The target was the Chromosomal replication initiator DnaA C-terminal domain-containing protein from Chloracidobacterium sp.

Target sequence: MLLLPFDADLLLNVIEQVFEMERENFFGSGKNKRIITAKEVFILIGKESGATITEMSRIVGLDQSNAGRRFDAARQKCKTDPEFESTWKKVQEQYKQRIALSHV

Starting nanobody, numbered sequentially along the chain: EVQLLESGGGEVQPGGSLRLSCAASGFNLGIYQMSWYRQAPGKQREWVSEITITGYTTYAESVKGRFTISRDNAKNTLYLQMSSLRAEDTAVYYCAKKGSGRDEPNSKHWGQGTLVTVKP

Here is the predicted structure of the unmutated complex.
């Protein structure tokens, strides 16, 4: 587990780059698969980084039960969906690299 | 189009207070990291304070305890409350929006600045 503080802005920057998505769309009301996947990756990495479900739900605009369901779904997708796993690893690796550099 | 317009600068005596505003348009201010910078005559622009999308605030050591960054997302406006002002706080103050992940790395969008003068 990384002990570095969670940096939501940095994670969103990585997500915007990897998903080729405007941040406004991430926070908007859209429900397409790409936005849902981006939020799932955000929640998964946020929890790995020490954020609470309450904190994650506020950022992604979901109530706590919905954010919990997205976290559970993201964990299962890591095991069962190679495309999701590949995307999650790409975001995780870039985020870890950038967060480590920001604390040097 | 991203636009940032600072206001609230002026002349003040040492120990006085000012509140700077930065009105944002063309983007939602509350979903980006926002910062204040300042530039005194003949000096490099220096970081003053920032607020993250989660509301976490940080400050340059020289202003800690005297300055408070905040924002009002309903008004799409960033604030810098300055108190216990000193002559060395004299500068043009700039609001900055951190670039998104789709922008050039480490890019920022800047306002035009507002002048704060602390008279001796």
């Amino acid at each position: 587990m990384l002990l570095l503080p969670f940096d939501a802005d940095l994670l969103l920057n990585v997500i915007e780059q990897v998903f080729e998505m405007e941040r406004e769309n991430f926070f908007g009301s859209g429900k397409n698969k790409r936005i849902i996947t981006a939020k799932e990756v955000f929640i998964l990495i946020g929890k790995e980084s020490g954020a609470t479900i309450t904190e994650m739900s506020r950022i992604v605009g979901l109530d706590q039960s919905n954010a919990g369901r997205r976290f559970d779904a993201a964990r299962q997708k890591c095991k069962t969906d190679p495309e999701f796993e590949s995307t999650w690893k790409k975001v995780q690796e870039q985020y870890k690299q950038r967060i480590a550099l920001s604390h040097v | 189009e991203v636009q940032l317009l600072e206001s609230g600068g002026g002349e003040v005596q040492p120990g006085g207070s000012l509140r700077l505003s930065c009105a944002a348009s063309g983007f939602n201010l509350g979903i980006y990291q926002m910062s204040w910078y300042r530039q005194a005559p003949g000096k490099q622009r220096e970081w003053v304070s920032e607020i993250t999308i989660t509301g976490y605030t940080t400050y340059a050591e020289s202003v800690k305890g005297r300055f408070t960054i905040s924002r009002d997302n309903a008004k799409n406006t960033l604030y810098l409350q300055m108190s216990s002002l000193r002559a060395e706080d004299t500068a043009v103050y700039y609001c900055a929006k951190k670039g998104s992940g789709r922008d050039e790395p480490n890019s920022k969008h800047w306002g035009q600045g507002t002048l704060v003068t602390v008279k001796p």

All structures and outcomes here were computed, not measured.

Swapping in I31Y left predicted binding about level with the starting design, which remained the reference. In the binder's CDR1 loop, I31 had rested against target R23, E24 and F27 and made a backbone hydrogen bond to R23. Tyrosine kept all of this except the R23 packing, suggesting that another large, uncharged side chain could cover the patch.

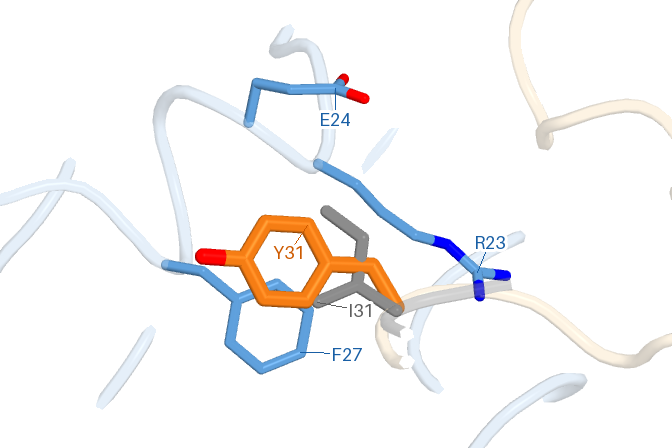
I31Y is shown with the old side chain in gray, the new one in orange, and target R23, E24 and F27 in blue. In every panel, a dashed line is a polar contact in that particular model; the text follows the consensus of the predictions, so the two can differ.

The effect of I31K was unfavorable for predicted binding. Lysine could not be placed reliably where isoleucine had lain against target R23, E24 and F27. A flexible, charged side chain may have been a poor partner for the phenylalanine ring and the nearby arginine.

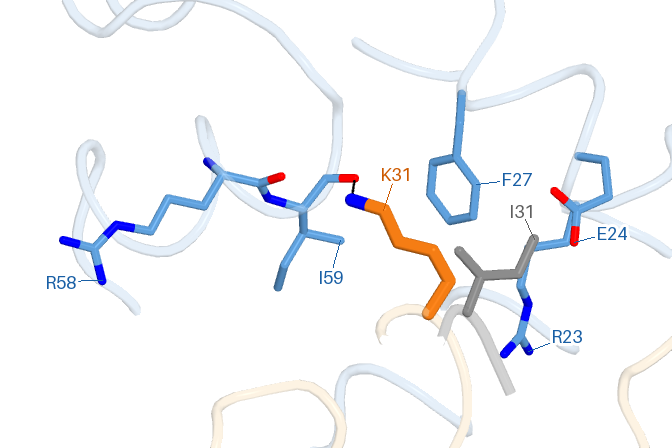
I31K is shown with target R23, E24, F27, R58 and I59.

With Y32D, the binder was predicted to grip the target far worse. This CDR1 tyrosine had packed against target R23 and E24 and hydrogen-bonded to E24, whereas the variant had no dependable pose. Removing the ring and bringing negative charge toward E24 could both have hurt.

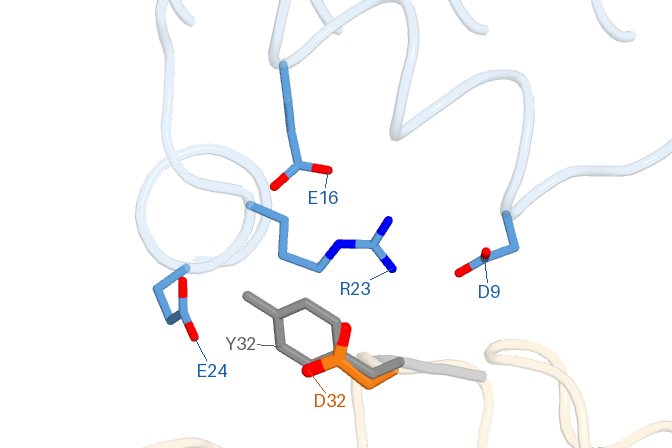
Y32D appears with target D9, E16, R23 and E24.

With Q33K installed, the modelled binder was roughly equivalent to the reference. Lysine preserved this CDR1 position's packing and backbone hydrogen bond with target D9, and added a salt bridge to target D7. However, binder K98 lost its salt bridge to D9, so the gain and loss may have cancelled.

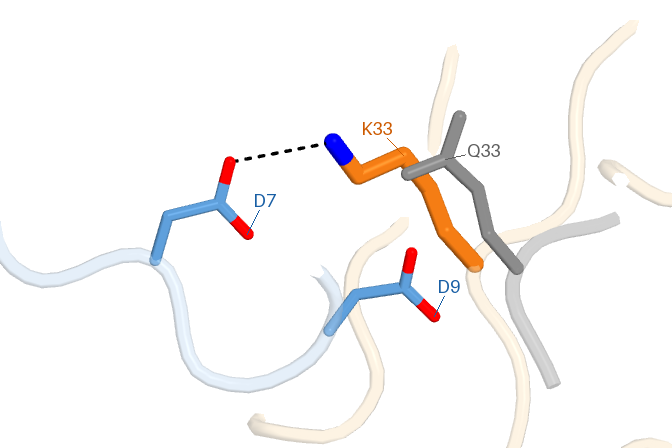
Q33K is drawn with target D7 and D9.

The G101L variant seemed, in the prediction, to bind far less strongly than the reference. In CDR3, G101 had made backbone hydrogen bonds to target N13 and E16, but leucine's placement was uncertain. Glycine's small size and backbone freedom probably let the loop lie close to that helix.

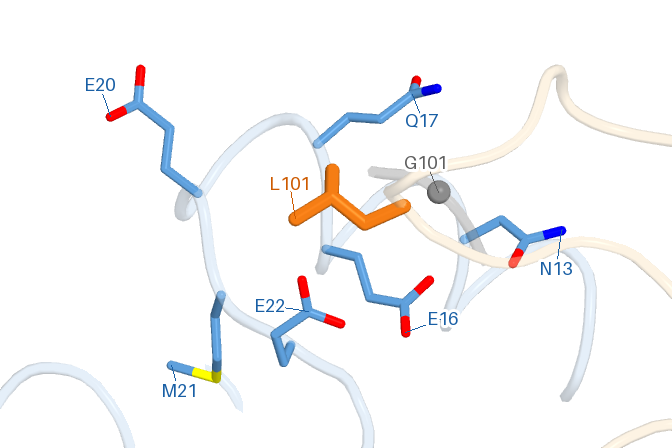
G101L is shown with target N13, E16, Q17, E20, M21 and E22.

What I53V and G101K together produced was much weaker predicted binding. Binder I53, in CDR2, had touched target A8, while G101 had bonded to target N13 and E16. Neither replacement could be positioned with confidence. Losing glycine was a plausible cause, given G101L, but valine's share could not be separated.

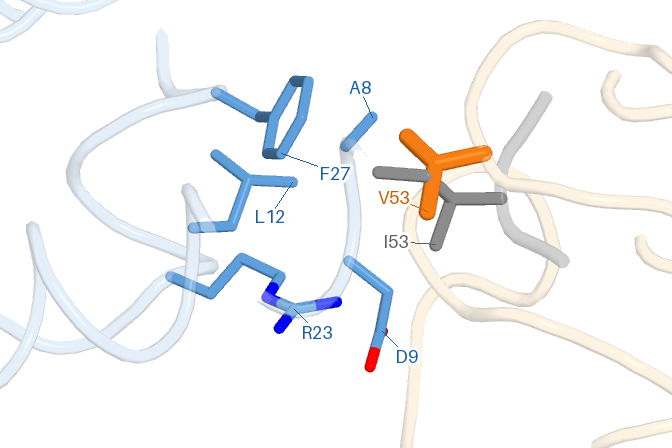
I53V appears with target A8, D9, L12, R23 and F27.

Swapping in G101N gave a weaker predicted binder. The backbone hydrogen bonds to target N13 and E16 disappeared, and asparagine formed no lasting contact in their place. This polar residue cost less than leucine, yet the result again suggested that the loop needed glycine here.

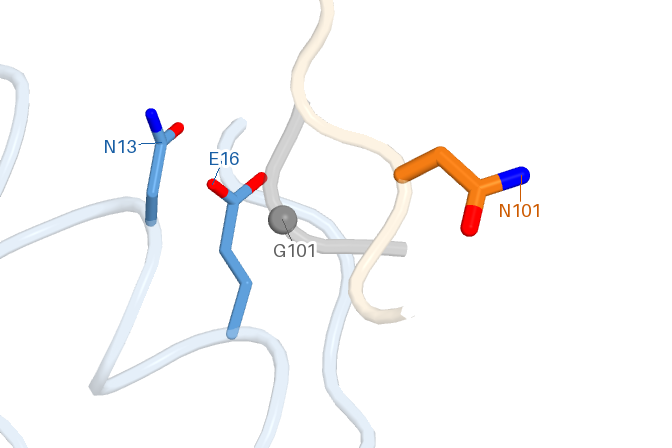
G101N is drawn with target N13 and E16.

The effect of Q33N was favorable for predicted binding, and this design became the reference. Asparagine, a carbon shorter than glutamine, kept the packing and backbone hydrogen bond with target D9, while binder K98 lost its salt bridge to that residue. The shorter amide may have fitted more comfortably, but the contacts did not explain the gain.

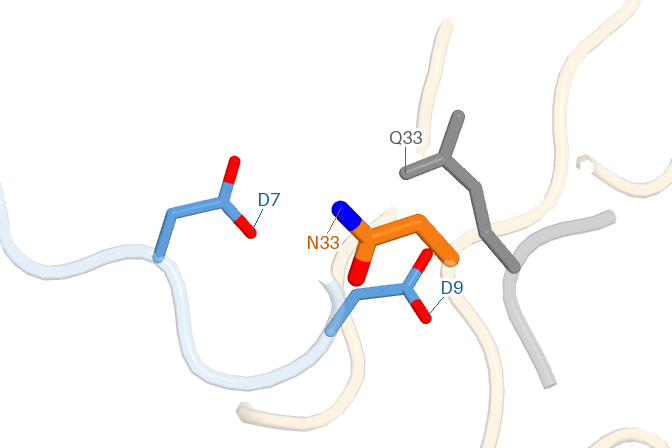
Q33N is shown with target D7 and D9.

With Y32P, the binder's computed grip was far worse than the new reference's. Tyrosine had leaned on target R23 and hydrogen-bonded to E24, while proline only grazed target D9 and R23. Proline lacks the aromatic ring's reach and restricts the backbone, which may have disturbed CDR1.

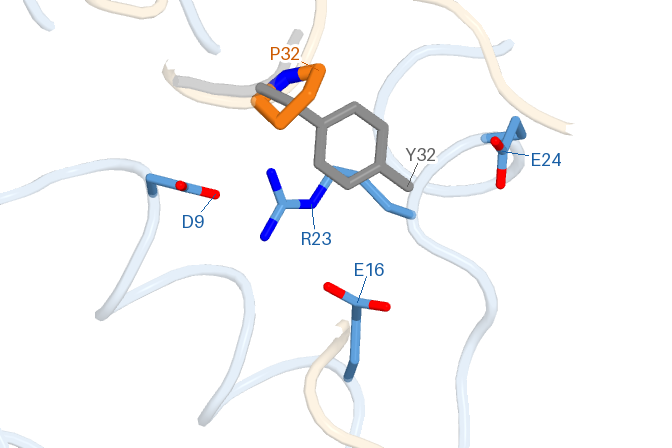
Y32P appears with target D9, E16, R23 and E24.

With N33Y and G55W installed, the binder was predicted to be inferior. Tyrosine still packed against target D9 but exchanged the backbone hydrogen bond there for a hydrogen bond to target D7. In CDR2, tryptophan merely brushed target R58, where glycine had made no persistent contact. Binder K98 regained its D9 salt bridge, and binder G99 lost its backbone hydrogen bond to target N13. Added bulk may have shifted the loops, though neither change could be blamed alone.

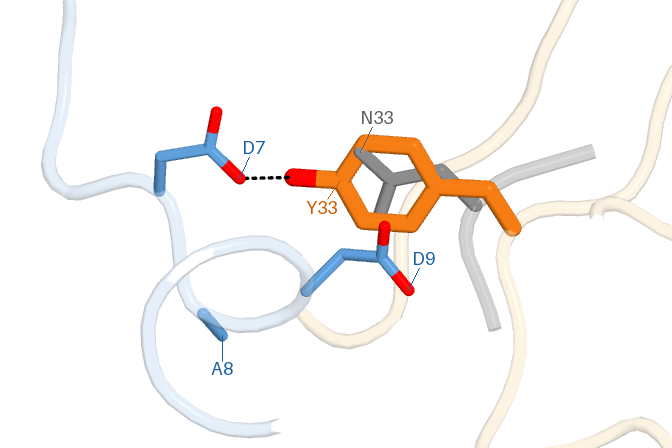
N33Y is drawn with target D7, A8 and D9.

The T54I variant appeared to bind about as strongly as the reference in the model. Like threonine, isoleucine at this CDR2 position lay against target E55 and I59, although the backbone hydrogen bond to target R58 was lost. Packing by a branched side chain was apparently enough here.

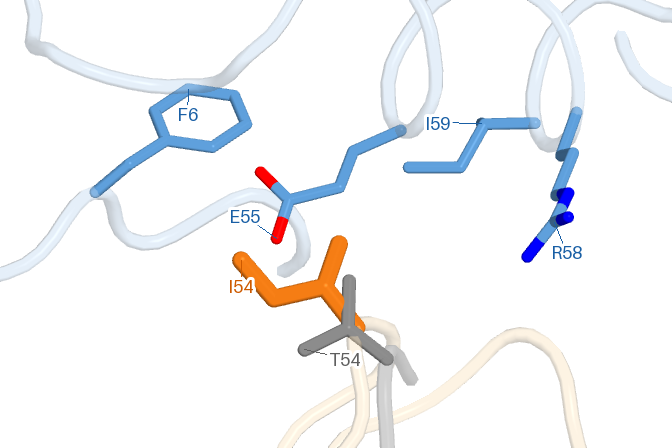
T54I is shown with target F6, E55, R58 and I59.

What K98R produced was tighter predicted binding, and it joined Q33N in the reference. The CDR3 lysine had been only loosely in touch with target D7 and D9. Arginine formed salt bridges with both and packed against target L10, probably because its longer reach and broad charged group suited the neighboring aspartates.

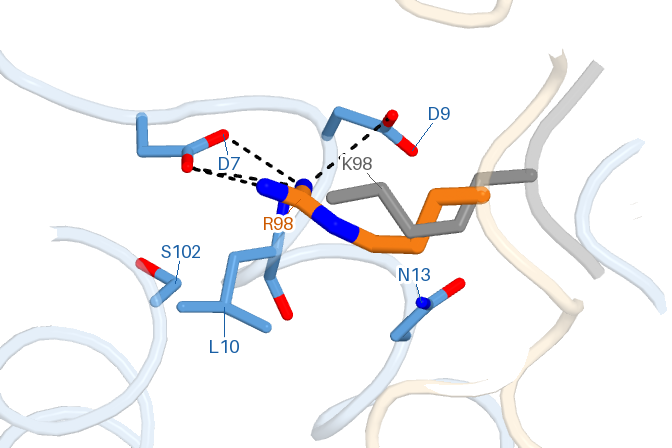
K98R appears with target D7, D9, L10, N13 and S102.

Swapping in I31D and G101T left a far weaker binder in the prediction. Neither residue had a reliable position, whereas I31 had covered target R23, E24 and F27, and G101 had bonded to target N13 and E16. Putting a charge at 31 and replacing glycine at 101 had each hurt before, so either or both could have been responsible.

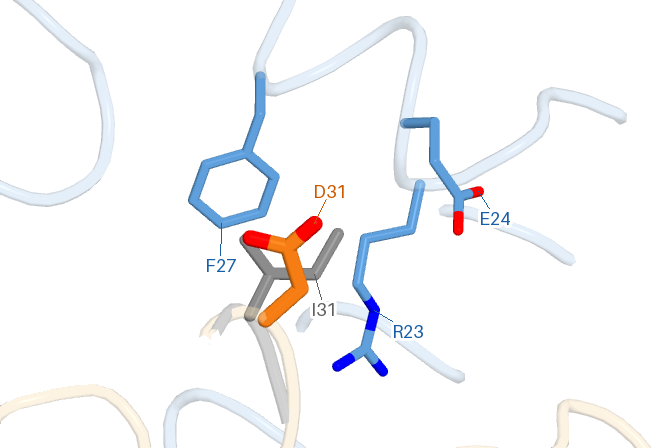
I31D, laid onto the earlier design's pose, is shown with target R23, E24 and F27.

The effect of S100D was roughly neutral for predicted binding, and the reference stood. This CDR3 serine had only skimmed target N13 and E16. Aspartate put a negative charge near E16, and binder G101 lost its backbone hydrogen bond to N13. Both looked unfavorable, so the contacts did not account for the tolerance.

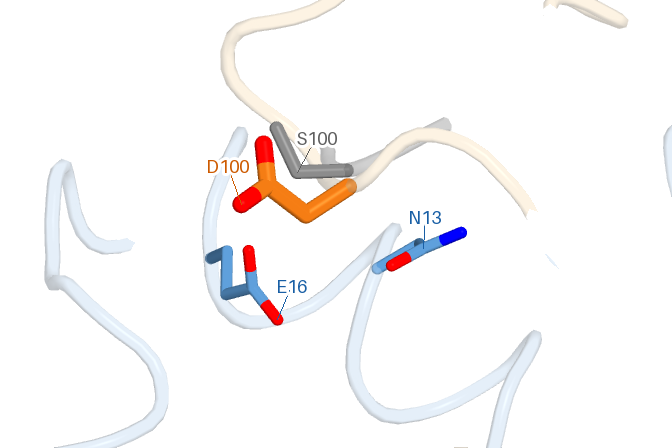
S100D is drawn with target N13 and E16.

With Y32W and R98L, the binder was predicted to grip the target better, and both changes entered the reference. Tryptophan retained the packing against target R23, by then tyrosine's only contact. Leucine gave up the salt bridges to target D7 and D9 and nestled against D9, L10 and N13. Further along CDR3, R102 gained packing with target E20 and M21, and P105 with target Q17, while G101 lost its bond to N13. Broader packing may have outweighed the lost polar contacts, but neither change was tested alone.

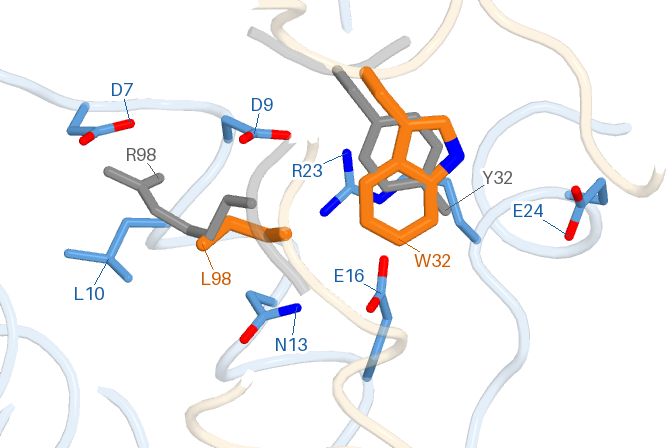
Y32W and R98L appear with target D7, D9, L10, N13, E16, R23 and E24.

With N33R and D103M installed, the modelled binder proved far inferior. Arginine kept the contacts with target D9 and added a salt bridge to D7. Methionine, in CDR3, removed a like-charge pairing with target E22 but scarcely touched it. Meanwhile, binder L98 lost its packing against target L10 and N13, and binder P105 came away from target Q17. These losses may have outweighed the better charge matching, though which change caused them was unresolved.

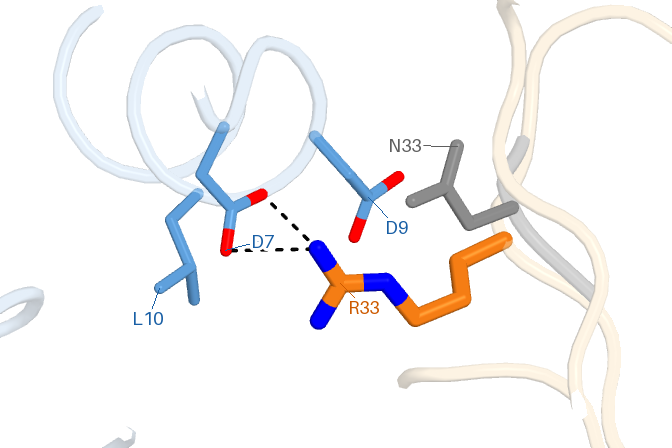
N33R is shown with target D7, D9 and L10.

The best design overall carried Y32W, Q33N and K98L relative to the start. Its interface was modelled with confidence, and its predicted binding was far better than the starting nanobody's.

Final sequence: EVQLLESGGGEVQPGGSLRLSCAASGFNLGIWNMSWYRQAPGKQREWVSEITITGYTTYAESVKGRFTISRDNAKNTLYLQMSSLRAEDTAVYYCAKLGSGRDEPNSKHWGQGTLVTVKP

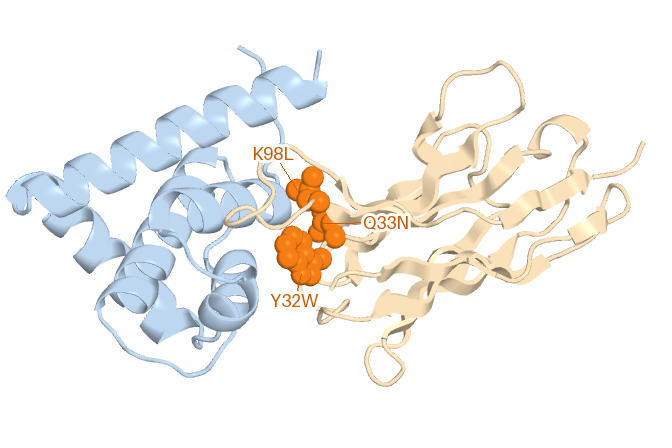
The final complex is shown with the target in pale blue, the binder in pale orange, and the side chains changed from the start as orange spheres.

For this target, the predictions favored an interface carried by CDR1 and CDR3. In CDR1, that meant isoleucine or tyrosine at 31 against target E24 and F27, an aromatic ring at 32 against target R23, and asparagine at 33 beside target D9. In CDR3, it meant glycine at 101 next to target E16, and a side chain at 98 that reached target L10: arginine or, better when paired with W32, leucine. Binder R102 and P105 extended the packing, while positions 54 and 100 each tolerated the change tried. The predictions disfavored replacing G101, removing the aromatic ring at 32 or putting a charge at 31, and a new salt bridge was no guarantee of improvement when contacts elsewhere were lost.